User: A phenylalanine sits at the centre of this site on the target, a plant non-specific lipid-transfer protein, and a nanobody surrounds it.

The target sequence is: MAVTKLALVGSMMACMMITCSYGESTLTCEQVTVWLLPCIPYGIFGGNVSSLCCQGVYSLNAAYKNGDDRRGACQCIKDRAALIPGIDYNYVNEVPEKCGTKCPFKVYPSTNCSAVN

The starting nanobody, numbered sequentially, is: QVQLVESGGGLVQAGGSLRLSCAASGRTSSIINVGWFRQAQGKEREFVATINAKDGSTYYTNSVKGRFTISRDDATNTVYLQMNSLKPEDTAIYYCAARVKDPDSTPENEVTKKYWGQGTQVTVSS

Backbone model:
């Protein structure tokens, strides 16, 4: 029993150490897209933000390790939003606040994502 | 101002098909997107599908992809949702929604409003 508890703690620590030790972004645009897919209807129509959308936002926020992750996510969101017919960037930018989170950056077609902290 | 009227709902057995219609009237040339949403009893209203009024591009929620098809008829200002292979989980009130460009919009500052229909009931019996 003590060995099982120790192994579980060690496994969680190893996961955090692996992601921190690279210093590069491991957050992929595919992962950002999968998490934020449920938010697309709000981005087009506004209204109520679904619980699935907010869960995706929480998952994305928890995945940020450094500024490179935020810059990568910014660029991914910008590129993907540009492909969605009828997207409203004001709705897109409202999502973090409506989910009760802090918005780390705003995304518009003109946004310079490399300048995001 | 835009008005939306849904029709075509009803009772159908699992595996069956229905076609919903969303007839738009008013300032229909200002419609940017038309979408279908649904709300099962006791649940949040959820997105189903949307079609862009300009280029006809479509987007579907995963649970209906391959079973539902959204389309439009510009001559009648009507958007359709063809629902095939219906499941009991598809039972809901289906709402049509339109995002409409406001007359006050400029190229520099797009202003939009959202309009909803009153809904049509779809019931899929097992």
């Amino acid at each position: 029993m003590a060995v099982t508890k120790l192994a579980l703690v060690g496994s969680m620590m190893a996961c955090m150490m692996i992601t921190c030790s690279y210093g590069e972004s491991t957050l992929t645009c595919e992962q950002v897209t999968v998490w934020l897919l449920p938010c697309i209807p709000y981005g087009i129509f506004g209204g109520n933000v679904s619980s699935l959308c907010c869960q995706g936002v929480y998952s994305l926020n928890a995945a940020y390790k450094n500024g490179d992750d935020r810059r990568g996510a910014c660029q991914c969101i910008k590129d993907r939003a540009a492909l969605i017919p009828g997207i409203d960037y004001n709705y897109v930018n409202e999502v973090p606040e409506k989910c009760g989170t802090k918005c780390p950056f705003k995304v518009y077609p003109s946004t310079n994502c490399s300048a995001v902290n | 101002q835009v008005q939306l009227v849904e029709s075509g709902g009803g009772l159908v057995q699992a595996g069956g098909s229905l076609r919903l219609s969303c007839a738009a009237s008013g300032r229909t040339s200002s419609i940017i997107n038309v979408g279908w949403f649904r709300q099962a009893q006791g649940k949040e209203r959820e997105f189903v599908a949307t079609i862009n009024a300009k280029d006809g591009s479509t987007y579907y929620t995963n649970s209906v992809k391959g079973r539902f098809t959204i389309s439009r008829d510009d001559a009648t200002n009507t958007v359709y949702l063809q629902m095939n292979s219906l499941k009991p989980e598809d039972t809901a009130i289906y709402y049509c929604a339109a995002r409409v460009k406001d007359p006050d919009s400029t190229p520099e500052n797009e202003v939009t409003k959202k309009y909803w229909g009153q809904g049509t009931q779809v019931t899929v019996s097992s």

What do the replacements G35D/T50V/Y59N do?

Advisor: All structures and outcomes here are computational predictions, not laboratory measurements. Replaced residues are always the nanobody's, and their partners the target's. Gly35 in CDR1 grazes that phenylalanine, Phe45. In CDR2, Thr50 rests against Phe45 and Tyr59 against Ile40. The candidate is predicted to destabilize the complex severely. No reliable pose emerges, and the blame cannot be divided, so the starting design remains the template.

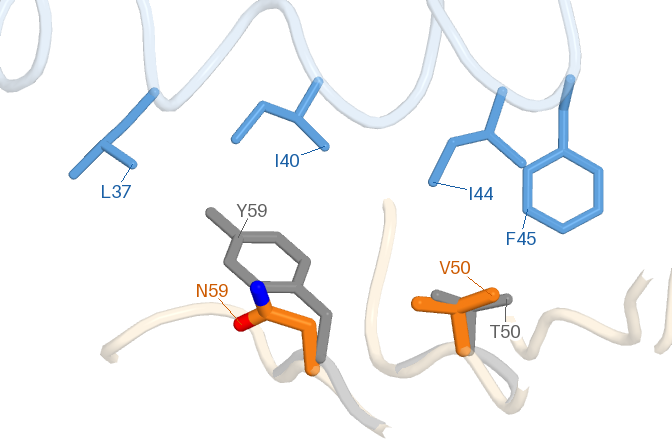
Y59N/T50V overlaid on the earlier pose near target Leu37, Ile40, Ile44 and Phe45, with old side chains gray, new ones orange and the target blue. In every panel, a dashed line is a polar contact in that particular model; a bond that most other predictions lack is treated as absent in the text.

User: What about K114W in CDR3?

Advisor: Lys114 lies against Phe45 and hydrogen-bonds to the backbone of Phe45 and Gly46. The predicted effect is strongly negative, with no dependable pose. A rigid indole probably cannot mimic lysine's flexible reach to that backbone.

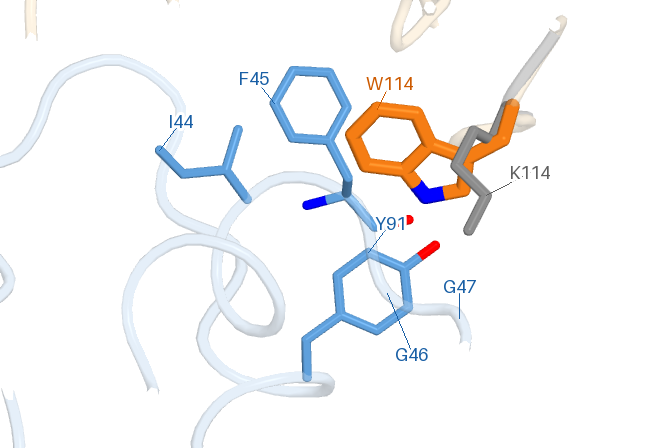
K114W overlaid on the earlier pose, near target Phe45, Gly46 and Gly47.

User: And G35N/N52W/K114R?

Advisor: Besides Gly35 and Lys114 beside Phe45, this changes Asn52 in CDR2, which contacts Pro85. The modelled interface deteriorates sharply. The binding mode becomes uncertain, and any of the three could be responsible.

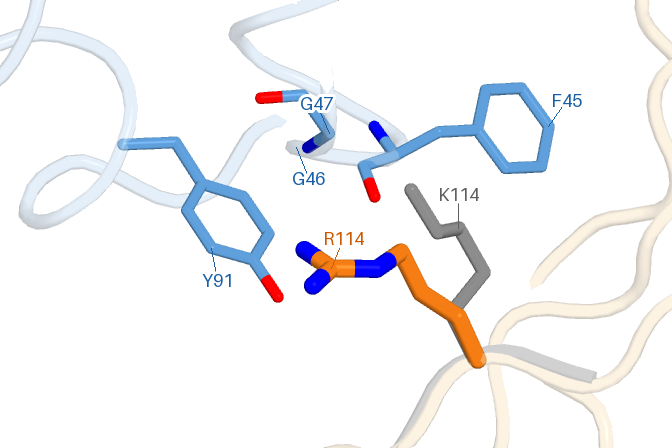
K114R overlaid on the earlier pose, near target Phe45, Gly46 and Gly47.

User: How does N33K fare?

Advisor: Asn33 in CDR1 nestles against Ile44 and Phe45. The replacement is predicted to be damaging. Lysine keeps those contacts and adds backbone hydrogen bonds to Ile44 and Gly86, but the nanobody's Arg99 loses its Gly86 bond and Asp88 salt bridge, while its Thr50 leaves Phe45. The two cations may compete for space.

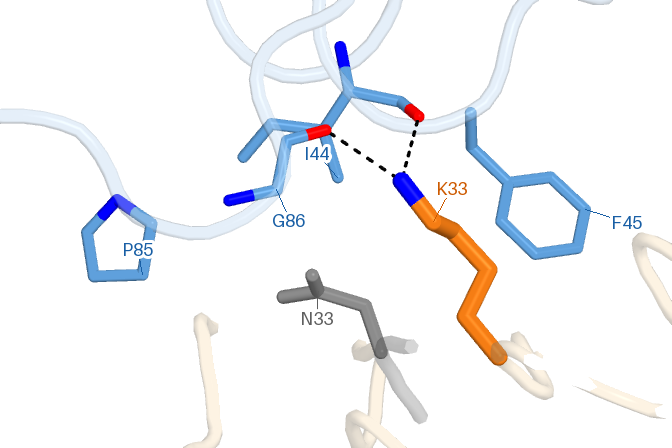
N33K with target Ile44, Phe45, Pro85 and Gly86.

User: What happens with V34T/A98D/R99S?

Advisor: Val34 in CDR1 and Ala98 in CDR3 only brush Phe45, whereas Arg99 leans on it while engaging Gly86 and Asp88. The combination is predicted to be tolerated, without gain, so the template stays. Ser99 retains only the Phe45 contact and the pose shifts. New hydrogen bonds, from nanobody Asn33 to target Pro85 and nanobody Thr112 to target Asp88, may compensate.

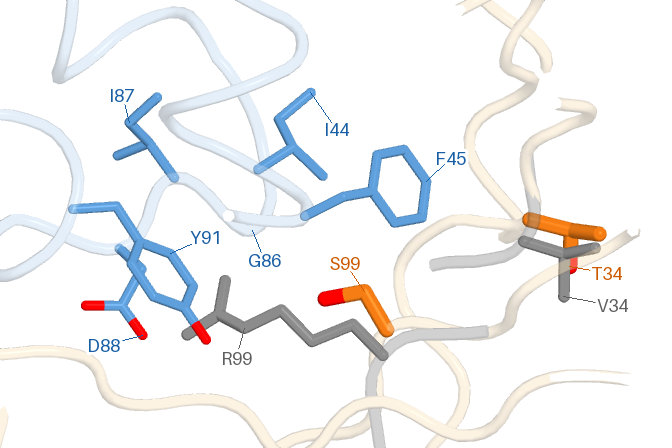
R99S/V34T with target Phe45, Gly86 and Asp88.

User: And T50V alone?

Advisor: Thr50 borders the Phe45 ring. The predicted effect is negative, and the pose is unreliable. Valine is nearly the same size, so the hydroxyl may matter, although the contacts do not show why.

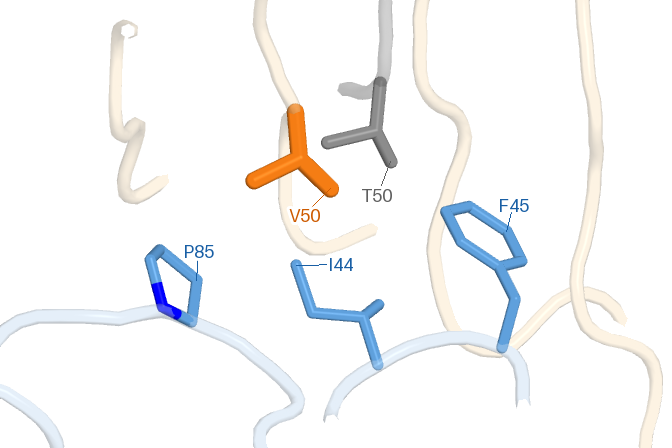
T50V with target Ile44, Phe45 and Pro85.

User: What does Y59K do?

Advisor: Tyr59 covers Ile40, on a target helix. Lysine is predicted to destabilize the complex greatly, leaving no trustworthy pose. That hydrophobic patch likely prefers a broad ring to a slender, charged chain.

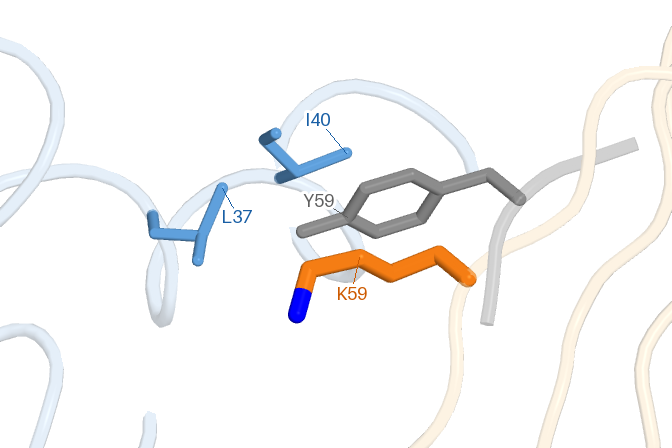
Y59K with target Leu37 and Ile40.

User: How about G35S?

Advisor: Gly35 makes only glancing contact with Phe45. The replacement is predicted to be highly damaging, and the nanobody finds no convincing placement. Even a small side chain may occupy room the ring needs.

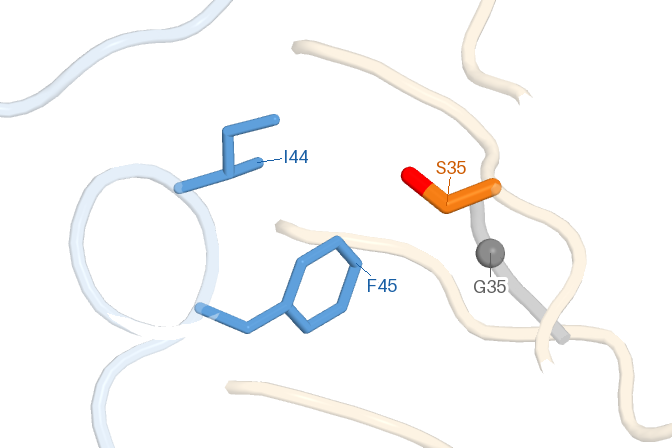
G35S with target Ile44 and Phe45.

User: And I32G/A98L/R99Y?

Advisor: Ile32 in CDR1 skims Gly86, Ala98 skims Phe45, and Arg99 contacts Phe45, Gly86 and Asp88. The modelled interface deteriorates badly, with no settled pose. Since an earlier candidate tolerates losing Arg99, added bulk or altered loop shape may be the cause.

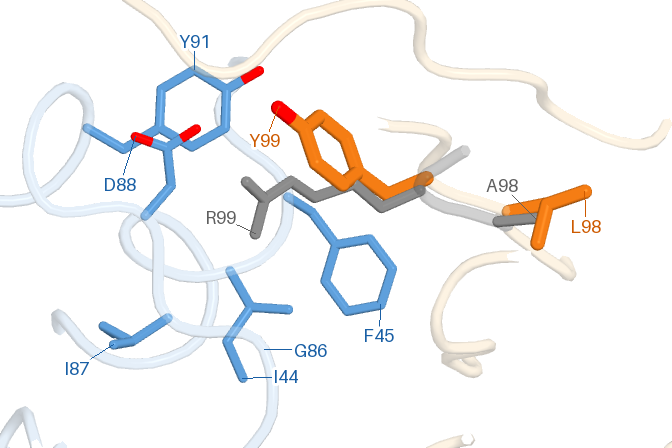
R99Y/A98L overlaid on the earlier pose, near target Phe45, Gly86 and Asp88.

User: What about N33T?

Advisor: Asn33 sits against Ile44 and Phe45. Threonine is predicted to destabilize the complex. It hardly reaches either, and the nanobody's Thr50 again loses Phe45. With lysine also unfavorable, asparagine's size and shape seem to suit this spot.

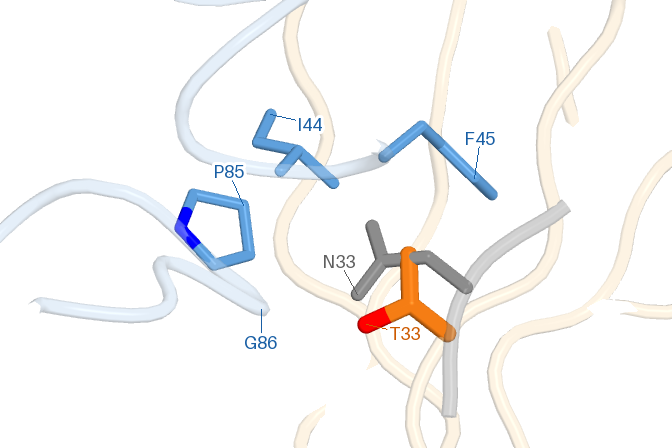
N33T with target Ile44, Phe45 and Gly86.

User: How does A97I turn out?

Advisor: Ala97, at the base of CDR3, contacts Phe45. Isoleucine is predicted to be advantageous, and this candidate becomes the template. It still meets Phe45, probably filling the space beside the ring more fully. The nanobody's Asn52 and Asp55 gain interactions with Pro85, although its Glu44 and Lys114 lose hydrogen bonds to Ser51 and Gly46, respectively.

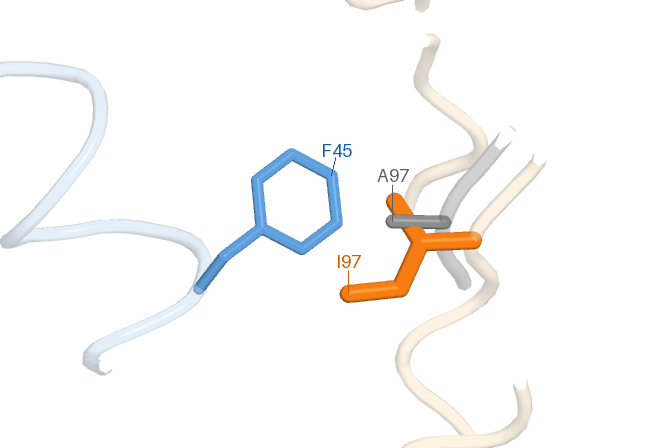
A97I with target Phe45.

User: On that template, what does I97A/K101P/K114G do?

Advisor: Ile97 abuts Phe45, Lys114 bonds to its backbone, and Lys101 in CDR3 has no lasting partner. The predicted effect is heavily negative. Ala97 still touches Phe45, but Gly114 has no stable contact and the recent Pro85 gains vanish. Stripping side chains from around the ring plausibly hurts, though proline could also distort the loop.

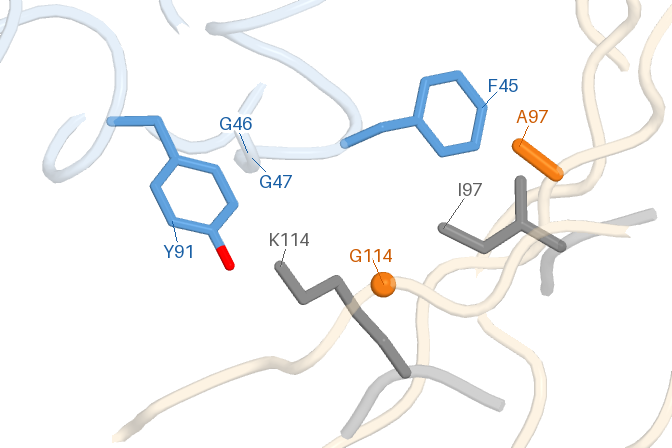
K114G/I97A with target Phe45, Gly46 and Gly47.

User: And N52K?

Advisor: Asn52 lies against Pro85 and hydrogen-bonds to its backbone. The modelled interface improves, making this the template. Lysine gives up that bond but keeps the packing, and the nanobody's Ser57 and Tyr59 close onto Pro85 as its Asp55 withdraws. Covering the proline's nonpolar ring may be worth more than the bond.

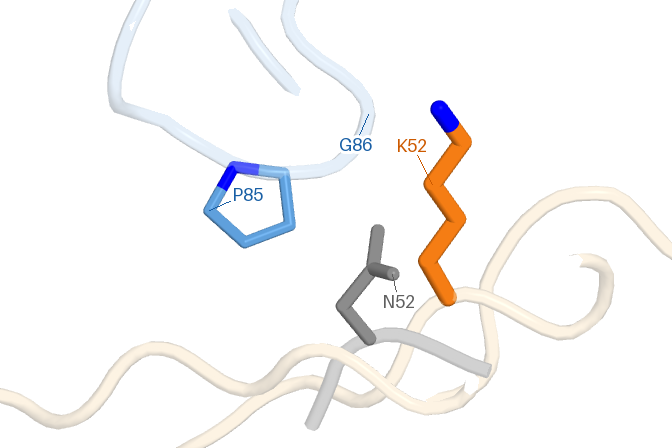
N52K with target Pro85 and Gly86.

User: What comes of N33Y/V34R/K114Y?

Advisor: Asn33 contacts Ile44 and Phe45, Val34 grazes Phe45, and Lys114 now simply rests on it. The candidate is predicted to be very damaging, with no credible pose. Three larger side chains may overcrowd the ring, but none can be singled out.

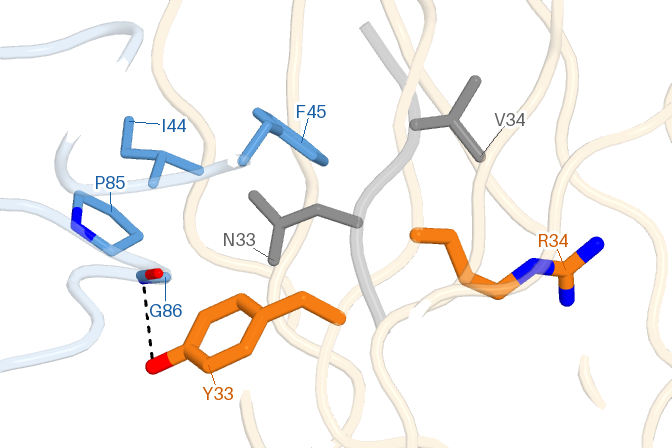
N33Y/V34R with target Ile44, Phe45, Pro85 and Gly86.

User: How about G35L?

Advisor: Gly35 still just brushes Phe45. Leucine is predicted to destabilize the complex drastically, and no pose is reliable. Polar and nonpolar side chains both fare poorly here, suggesting a lack of room.

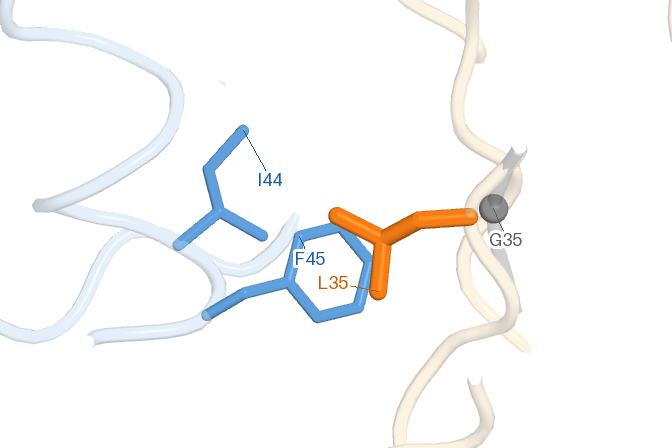
G35L overlaid on the earlier pose, near target Ile44 and Phe45.

User: And T106D/T112S/K114R?

Advisor: All lie in CDR3. Thr106 has no consistent partner, Thr112 hydrogen-bonds to Tyr91, and Lys114 lies on Phe45. The predicted effect is positive, and the candidate becomes the template. Asp106 makes no lasting contact, Ser112 keeps the Tyr91 bond, and Arg114 bonds to the Phe45 backbone while spreading across Phe45, Gly46 and Gly47. Its flat guanidinium plausibly suits that exposed loop, though the credit is not isolated. The earlier setback with K114R may therefore reflect G35N or N52W.

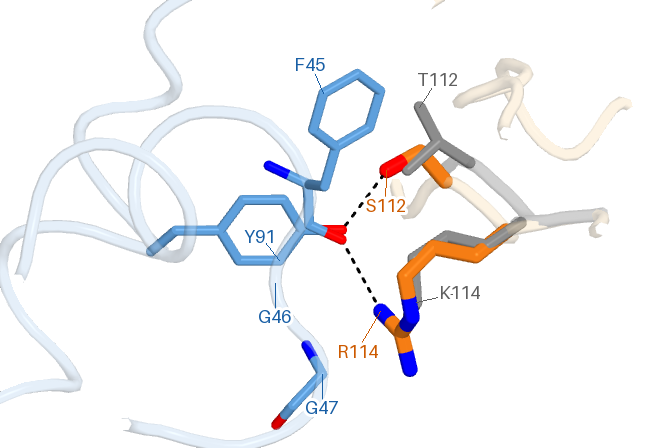
K114R/T112S with target Phe45, Gly46, Gly47 and Tyr91.

User: What does G35K do?

Advisor: Gly35 remains at the edge of Phe45. The modelled interface deteriorates steeply, and the placement becomes uncertain. As with serine and leucine, crowding is the likely reason.

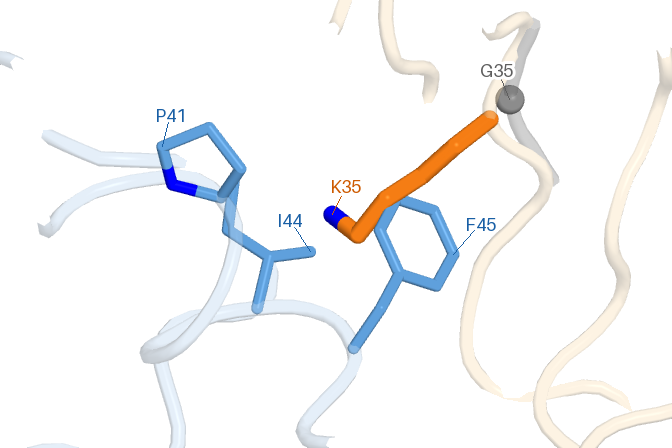
G35K overlaid on the earlier pose, near target Pro41, Ile44 and Phe45.

User: Which design comes out best, and what does this target want?

Advisor: The best carries N52K/A97I/T106D/T112S/K114R, with a confidently modelled interface and a large predicted improvement over the start.

Its sequence is: QVQLVESGGGLVQAGGSLRLSCAASGRTSSIINVGWFRQAQGKEREFVATIKAKDGSTYYTNSVKGRFTISRDDATNTVYLQMNSLKPEDTAIYYCIARVKDPDSDPENEVSKRYWGQGTQVTVSS

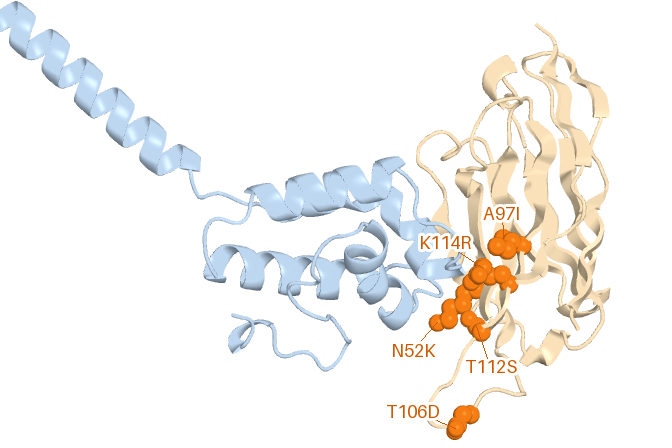
The final complex, with the target pale blue, the nanobody pale orange and changed side chains as orange spheres.

The predictions favor enclosing the target's Phe45 with the nanobody's Asn33, Thr50, Ile97 and framework Phe37 and Phe47, while Gly35 leaves room for the ring. They favor aromatic Tyr59 over target Ile40, and Lys52's long chain against target Pro85. A long, flexible hydrogen-bond donor at nanobody position 114 suits the target's Phe45–Gly47 backbone, and a hydroxyl at 112 meets target Tyr91. The nanobody's Arg99 bonds to the target backbone at Ile44 and Gly86, though its salt bridge appears dispensable.

They disfavor every side chain tried at nanobody position 35, lysine or threonine at 33, valine at 50, lysine at 59 and tryptophan at 114.